Mutations in a nanobody against a Roseovarius phage tail assembly protein

The target was a phage tail assembly protein from Roseovarius sp. HI0049, or possibly one domain of it: MTKLKLEVPISHGGRTIRAVRIRRIPNRYIPKLCRAAEGDAFGFAEVAVALMTRLPEEVVGEFDAADFKRLALMLDRAIPKKLTTR

The starting nanobody, numbered sequentially rather than by an antibody scheme, was: QVQLQESGGGLVQAGGSLRLSCAASGTTISTIYSGWYRQAPGKERELVASIFTSRLTVYADSVKGRFTISRDNAKNTVYLQMNSLKPEDTAVYYCAVADIRSGRSSGGRYYWGQGTQVTVSS

Modelled complex:
């Protein structure tokens, strides 16, 4: 289990988030990833990072740009290997 | 500053194959999105294939089973292998990458190459 410390902590629900856990995305989310991929790159990144960190998309949307980019670069290892357009 | 250099276009007979390359400089293409688009005369630019990270690929219905997008992170290059080419594939092909700037879905920008002509004769 990997933790990533945020350079810029964010607030959600009256709590401060200072670090996030990096987890593999379960196969049951393949349809959601495929639907996001039909949109644009930025929408896909937000959905995928939210699934990888087990955080709501609106929380992921609040991350500092540098923190989000670091998380997005980790997606390659979190996304199911059998993922296709379907 | 991101710059994209496309290559591999040309004239090929129907049924033939071409491999397009797009080399990126100024940033790593380990950005989460790379794609190939094409524009035929009198038509709007359309998505041909995209790759999210190194694993998720999306293809236009018209090219599924014939085209394959891939990338080589060591060479900072994205490829489009085009097999079983048809005259309808004739177009200028453009590569694009996305620069992710925030966690908001509309953040960042796309960078485009200059285009490479692909012509498929009968």
């Amino acid at each position: 289990m990997t933790k990533l410390k945020l350079e810029v902590p964010i607030s959600h629900g009256g709590r401060t988030i200072r670090a996030v856990r990096i987890r593999r995305i379960p196969n049951r989310y393949i349809p959601k990833l495929c639907r996001a991929a039909e949109g644009d790159a930025f929408g896909f990144a937000e959905v995928a990072v939210a699934l990888m960190t087990r955080l709501p998309e609106e929380v992921v949307g609040e991350f500092d740009a540098a923190d989000f980019k670091r998380l997005a670069l980790m997606l390659d290892r979190a996304i199911p290997k059998k993922l296709t357009t379907r | 500053q991101v710059q994209l250099q496309e290559s591999g276009g040309g004239l090929v007979q129907a049924g033939g194959s071409l491999r397009l390359s797009c080399a990126a400089s100024g940033t790593t293409i380990s950005t989460i999105y790379s794609g190939w688009y094409r524009q035929a005369p009198g038509k709007e630019r359309e998505l041909v294939a995209s790759i999210f990270t190194s694993r998720l690929t999306v293809y236009a219905d018209s090219v599924k089973g014939r085209f394959t997008i891939s990338r080589d992170n060591a060479k900072n290059t994205v490829y489009l292998q085009m097999n079983s080419l048809k005259p309808e594939d004739t177009a200028v092909y453009y590569c694009a990458v996305a620069d992710i700037r925030s966690g908001r879905s509309s953040g960042g920008r796309y960078y485009w190459g200059q285009g490479t002509q692909v012509t498929v004769s009968s």

Nothing was measured, and all structures and effects on binding below were computed predictions.

The first variant, F52→V in CDR2 with G103→R in CDR3, was predicted to be strongly affinity-enhancing. Binder V52 kept target A37 and F44 but gave up A41. Where glycine had only grazed target E46 and F68, R103 lay against them and hydrogen-bonded to the backbone of V60, G61 and F63. Arginine's reach and hydrogen-bond donors probably suited these backbone carbonyls, although neither mutation was tested alone. This variant became the running best.

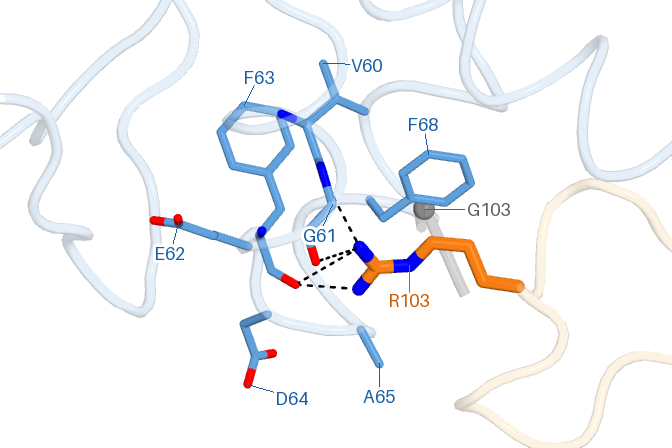
G103→R near target V60, G61, F63 and F68, with the old binder laid onto the new pose, the old side chain gray, the new one orange and target residues blue. Here and below, any dashes link polar atoms that lie close in one sampled model; only those that persist from model to model count as bonds in the text.

Binding was modelled for L56→V with T57→L, both in CDR2, and the pair helped. The smaller V56 still touched target F44 and L83. Binder L57 retained the backbone-to-backbone hydrogen bonds with target L83 and T85 and added contact with T84, which may have reinforced that pairing. Both mutations were carried forward into the running best.

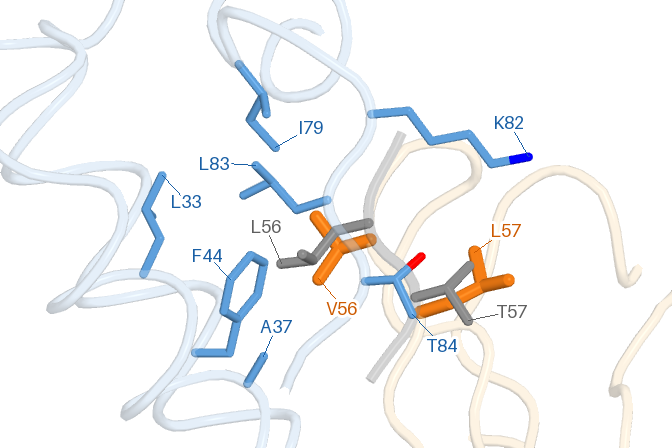
L56→V and T57→L near target F44, L83 and T84.

The predicted change in binding for R101→L with S102→D, in CDR3, was a large decrease. Binder R101 had stretched across target K69, A72 and L73, whereas leucine reached only K69. D102 found no stable partner, and binder R103 lost its hydrogen bonds to the target backbone, suggesting a disturbance that spread along the loop.

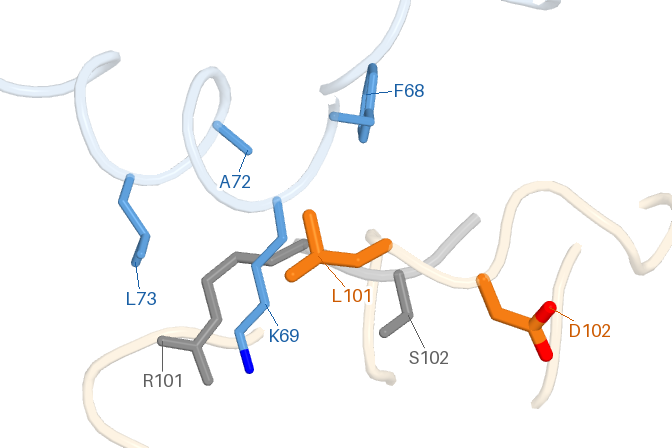
R101→L and S102→D near target K69, A72 and L73.

In the variant with S54→N in CDR2 and R101→Y, predicted recognition of the target was poorer. Asparagine preserved serine's hydrogen bonds to target D76. Tyrosine stayed against target A72 and L73 but lost K69, a possible cause that could not be separated from the other mutation.

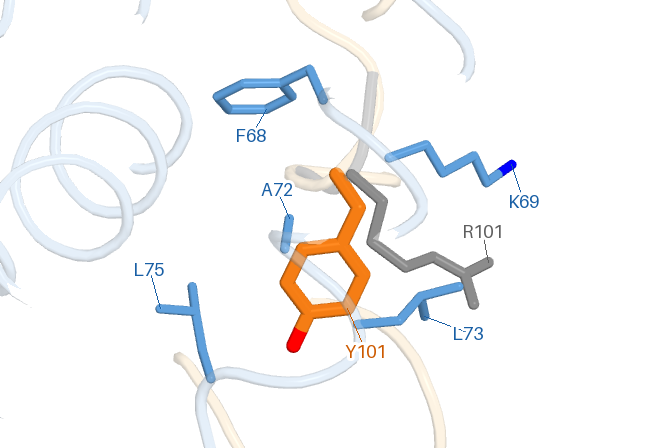
R101→Y beside target K69, A72 and L73.

The CDR3 pair I100→F and R103→K was predicted to be affinity-reducing. Binder I100 had nestled against target A41, F42 and A45, while the bulkier phenylalanine only skimmed A45 and F68. K103 held none of arginine's contacts, suggesting that positive charge alone could not replace the guanidinium group.

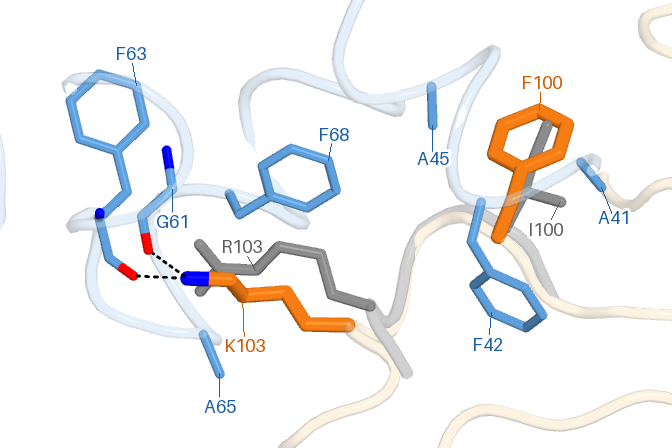
I100→F and R103→K with target F42, A45, G61 and F68.

Binding was computed for V56→T with G108→D in CDR3, and the pair hurt it greatly. T56 still met target F44 and L83, but brought a hydroxyl to a nonpolar patch. D108 lost glycine's faint contact with target F42, and binder R55 let go of target I79 and K81. Added polarity near hydrophobic residues may have been costly at either site.

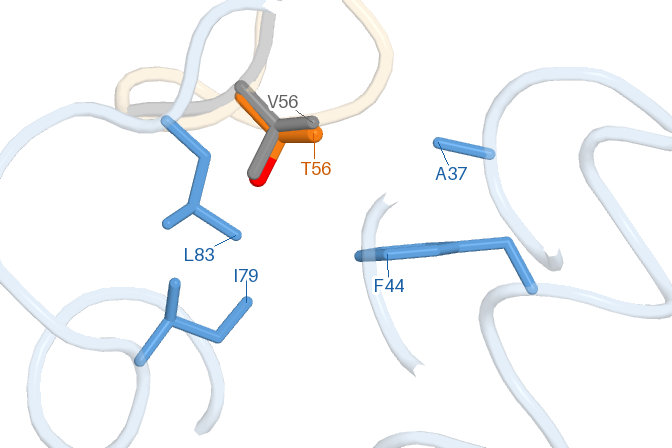
V56→T among target A37, F44, I79 and L83.

For L57→Q with Y110→E in CDR3, the computed change in binding was a decrease. Q57 kept the backbone pairing but lost leucine's contact with target T84. Binder Y110 had rested on target A41 and F42 and hydrogen-bonded to D40 and the A41 backbone. Glutamate retained only F42, and its charge was probably unwelcome near D40.

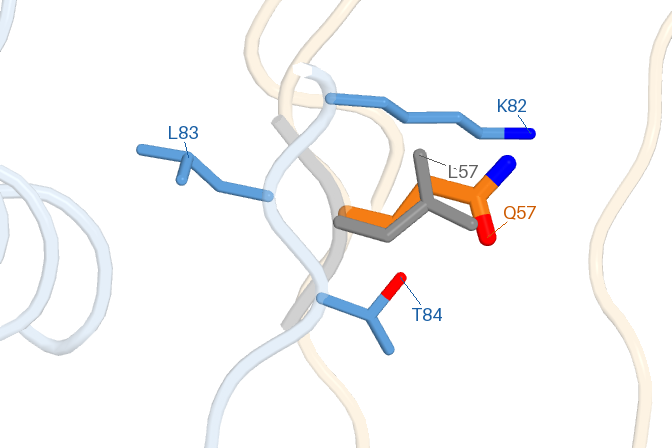
L57→Q alongside target K82, L83 and T84.

With R55→K and V58→T in CDR2, modelled recognition was far poorer. Binder R55 had hydrogen-bonded to the backbone of target D76, I79 and L83, whereas lysine merely leaned on I79. T58 left target A37 and E38, the pose shifted, and binder L57 lost its backbone pairing. As at position 103, lysine seemed a poor substitute for an arginine that engaged the target backbone.

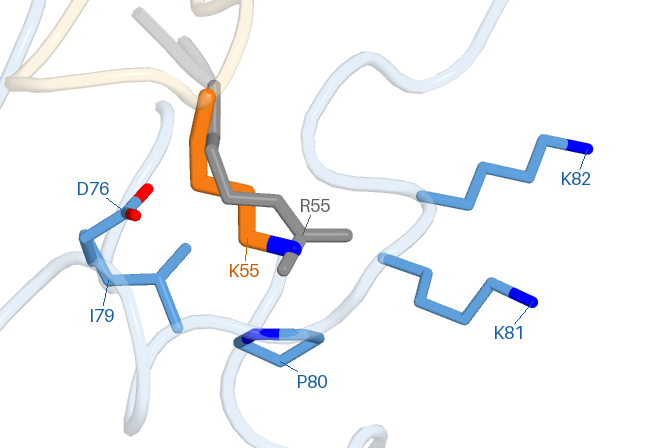
R55→K near target D76, I79 and K81.

V58→L with R101→N was predicted to be strongly affinity-reducing. The longer L58 touched target L83 instead of A37 and E38, and the shorter N101 kept target K69 and L73 but missed A72. Binder R55 and Y59 also lost contacts, so leucine may have unsettled its CDR2 neighbours.

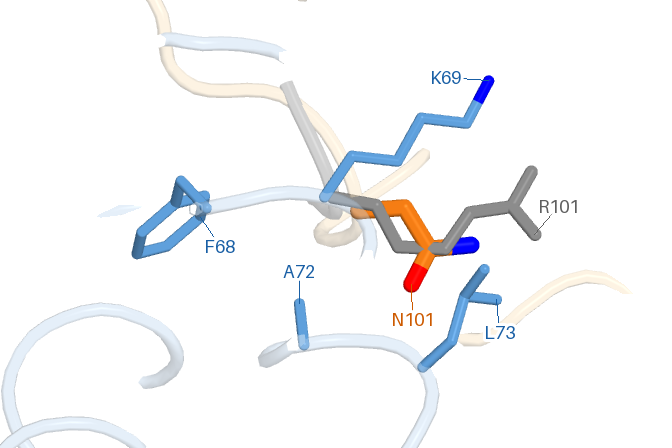
R101→N beside target K69, A72 and L73.

Binding was modelled for V58→T with S106→K in CDR3, and it suffered greatly. T58 exchanged valine's contacts with target A37 and E38 for a hydrogen bond to T85. K106 lost serine's light touch on target A65, and binder R101 came away from target A72 and L73. A new salt bridge from binder D99 to target K69 apparently did not compensate.

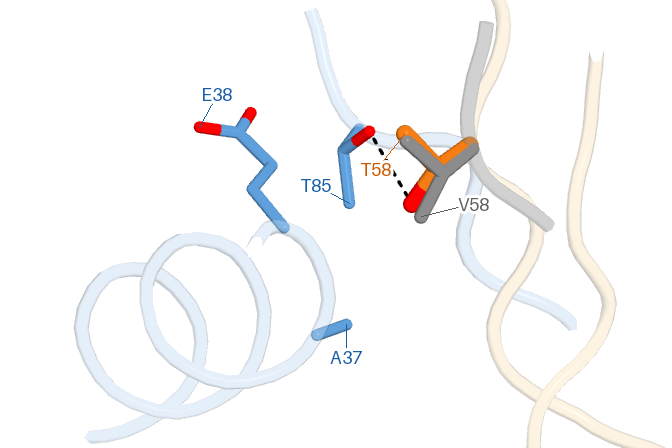
V58→T with target A37, E38 and T85.

The predicted effect of R104→G with S106→F, both in CDR3, was a large decrease in binding. Glycine removed a salt bridge to target D40 and most of the contact with F42. F106 settled against target A65 and binder R103 gained a salt bridge to target E46, but these gains seemed to be worth less than what R104 had supplied.

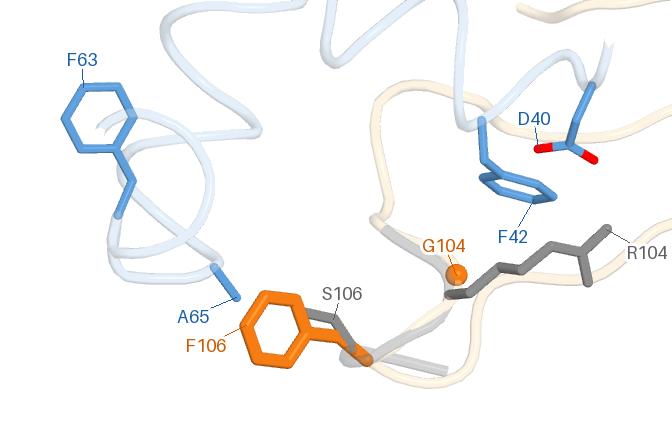
R104→G and S106→F near target D40, F42 and A65.

In the variant with S54→T and the CDR3 mutation R109→G, predicted recognition was much poorer. T54 kept a side-chain hydrogen bond to target D76 but lost the one from its backbone, perhaps because branching crowded the site. Binder position 109 only brushed target F42 before and after. These small contact changes did not explain so large a drop.

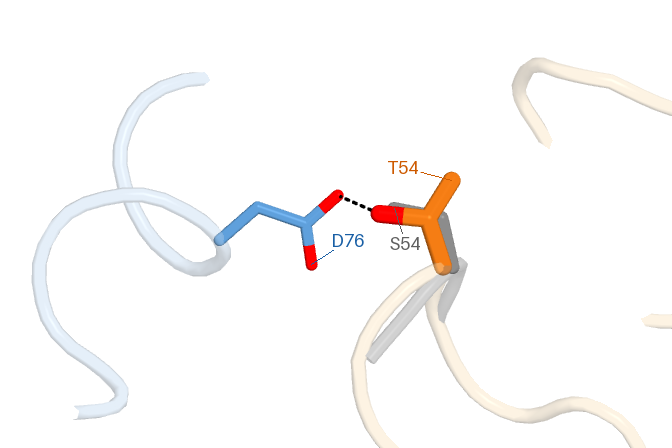
S54→T beside target D76.

S54→E with R55→W was computed to be strongly affinity-reducing. E54 lost the hydrogen bonds to target D76, plausibly through repulsion between carboxylates, and binder T53 lost its bond to that residue too. W55 lay against target K81 and K82 without reproducing arginine's hydrogen bonds.

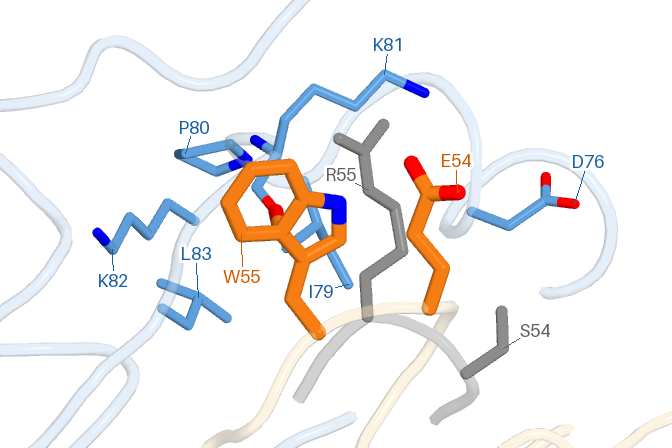
S54→E and R55→W near target D76, K81 and K82.

Binding was evaluated for R104→Q with Y110→D, and the pair was predicted to hurt it severely. The nanobody could not be placed reliably, so its new contacts were unknown. Both original residues had engaged target D40 and F42, and removing a positive charge while adding a negative one probably disfavoured that acidic site.

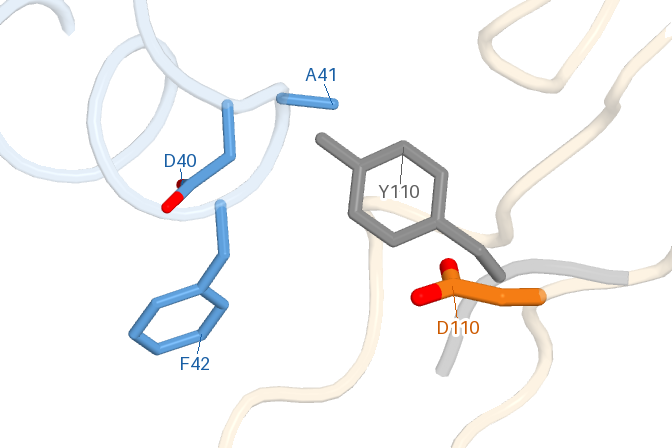
Y110→D with target D40, A41 and F42.

For the CDR3 pair A98→G and G108→T, the modelled change in binding was a large decrease. G98 lost alanine's contact with target F42, while T108 pressed against that ring where glycine had hardly reached it. The pose moved and binder R101 left target K69, A72 and L73, suggesting that the fit around F42 helped position the loop.

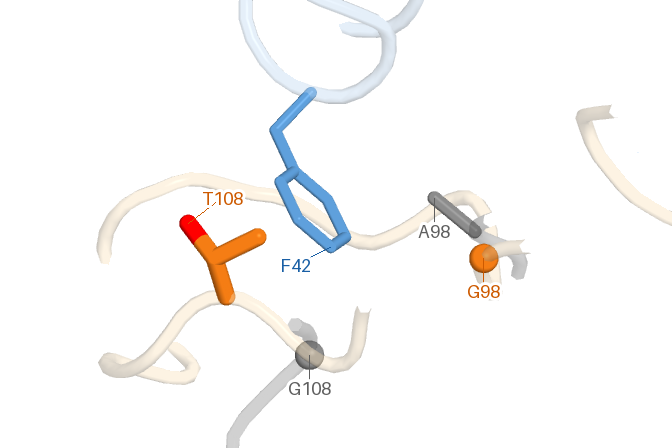
A98→G and G108→T around target F42.

In the R104→S and S106→L variant, computed recognition was poorer. S104 maintained contact with target F42 but could not form the salt bridge to D40. L106 made firmer contact with target A65, and binder R103 again paired with target E46. As with R104→G, the loss of the D40 interaction appeared to outweigh the gains.

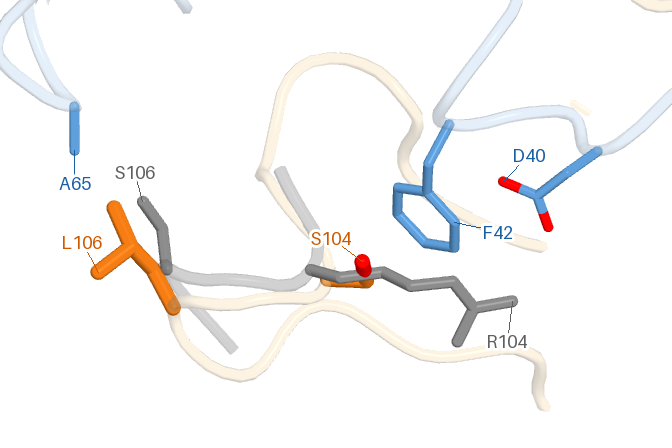
R104→S and S106→L near target D40, F42 and A65.

Y33→V in CDR1 with I100→L was predicted to be strongly affinity-reducing. V33 still touched target A41, but L100 sat only loosely near A41, A45, F68 and A72. Hydrogen bonds from binder R55 to target I79 and from binder Y110 to target D40 also disappeared, so the altered shapes may have loosened the wider interface.

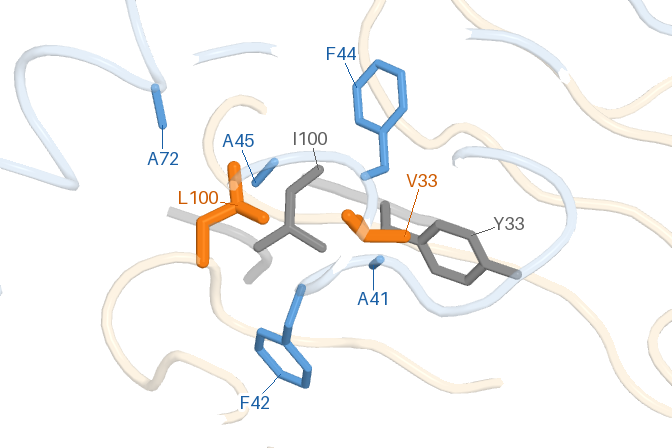
Y33→V and I100→L among target A41, F42 and A45.

Binding was computed for I100→L with R101→Y, which together hurt it. L100 kept target A41 and A45 but lost F42, while Y101 covered target K69, A72 and L73 as arginine had. Every replacement of binder I100 had lost F42, hinting that isoleucine's shape mattered, though the missing charge at 101 could also have contributed.

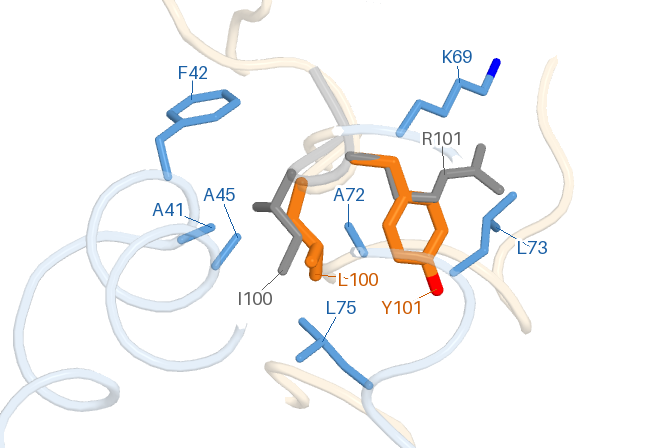
I100→L and R101→Y with target F42, A45, K69 and L73.

The predicted change for Y33→L with L57→T was a large decrease in binding. No dependable pose emerged, so contacts could not explain it. Binder Y33 had touched target A41, and L57 had lain along target L83 to T85. Threonine at 57 had been compatible with a defined pose in earlier designs, which cast more suspicion on the loss of tyrosine.

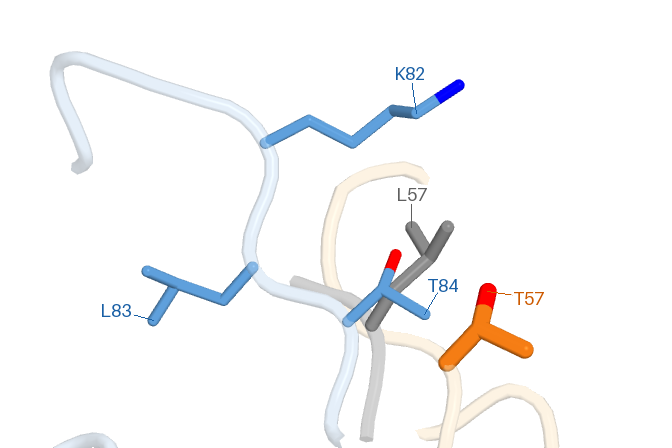
L57→T alongside target K82, L83 and T84.

The best design overall was the second variant, carrying F52→V, L56→V, T57→L and G103→R. It had a confidently modelled interface and was predicted to bind far better than the start. Its sequence was: QVQLQESGGGLVQAGGSLRLSCAASGTTISTIYSGWYRQAPGKERELVASIVTSRVLVYADSVKGRFTISRDNAKNTVYLQMNSLKPEDTAVYYCAVADIRSRRSSGGRYYWGQGTQVTVSS

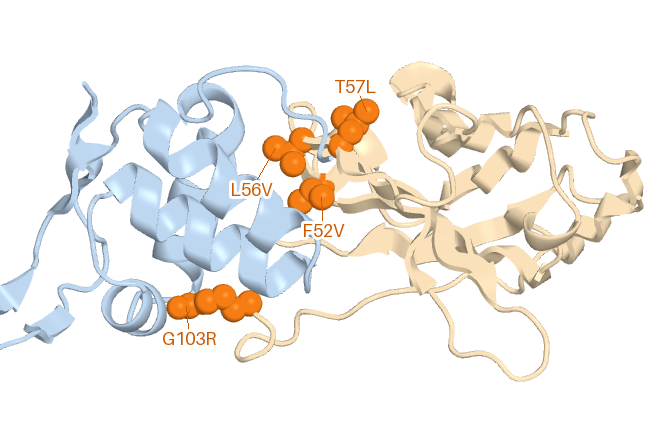
The whole final complex, with the target pale blue, the binder pale orange and side chains that differ from the start as orange spheres.

The predictions favoured a binder that held this target mainly through CDR2 and CDR3, although paired mutations left individual contributions uncertain. In CDR2, they favoured small hydroxyl side chains at 53 and 54 for target D76, and arginine at 55 for the nearby target backbone. Compact valines at 52, 56 and 58 suited the surface formed by target A37, E38, F44 and L83, while leucine at 57 added contact with T84 to the backbone pairing.

In CDR3, the predictions favoured alanine at 98, isoleucine at 100 and tyrosine at 110 around target F42, supported by CDR1 Y33 at target A41. Arginine was preferred at 101 along the target helix bearing K69, A72 and L73, at 103 for the backbone of target V60, G61 and F63, and at 104 for target D40. They disfavoured variants that introduced acidic residues into these loops, replaced an interface arginine even with lysine, made positions 56 to 58 polar, or reshaped the side chains around target A41 and F42.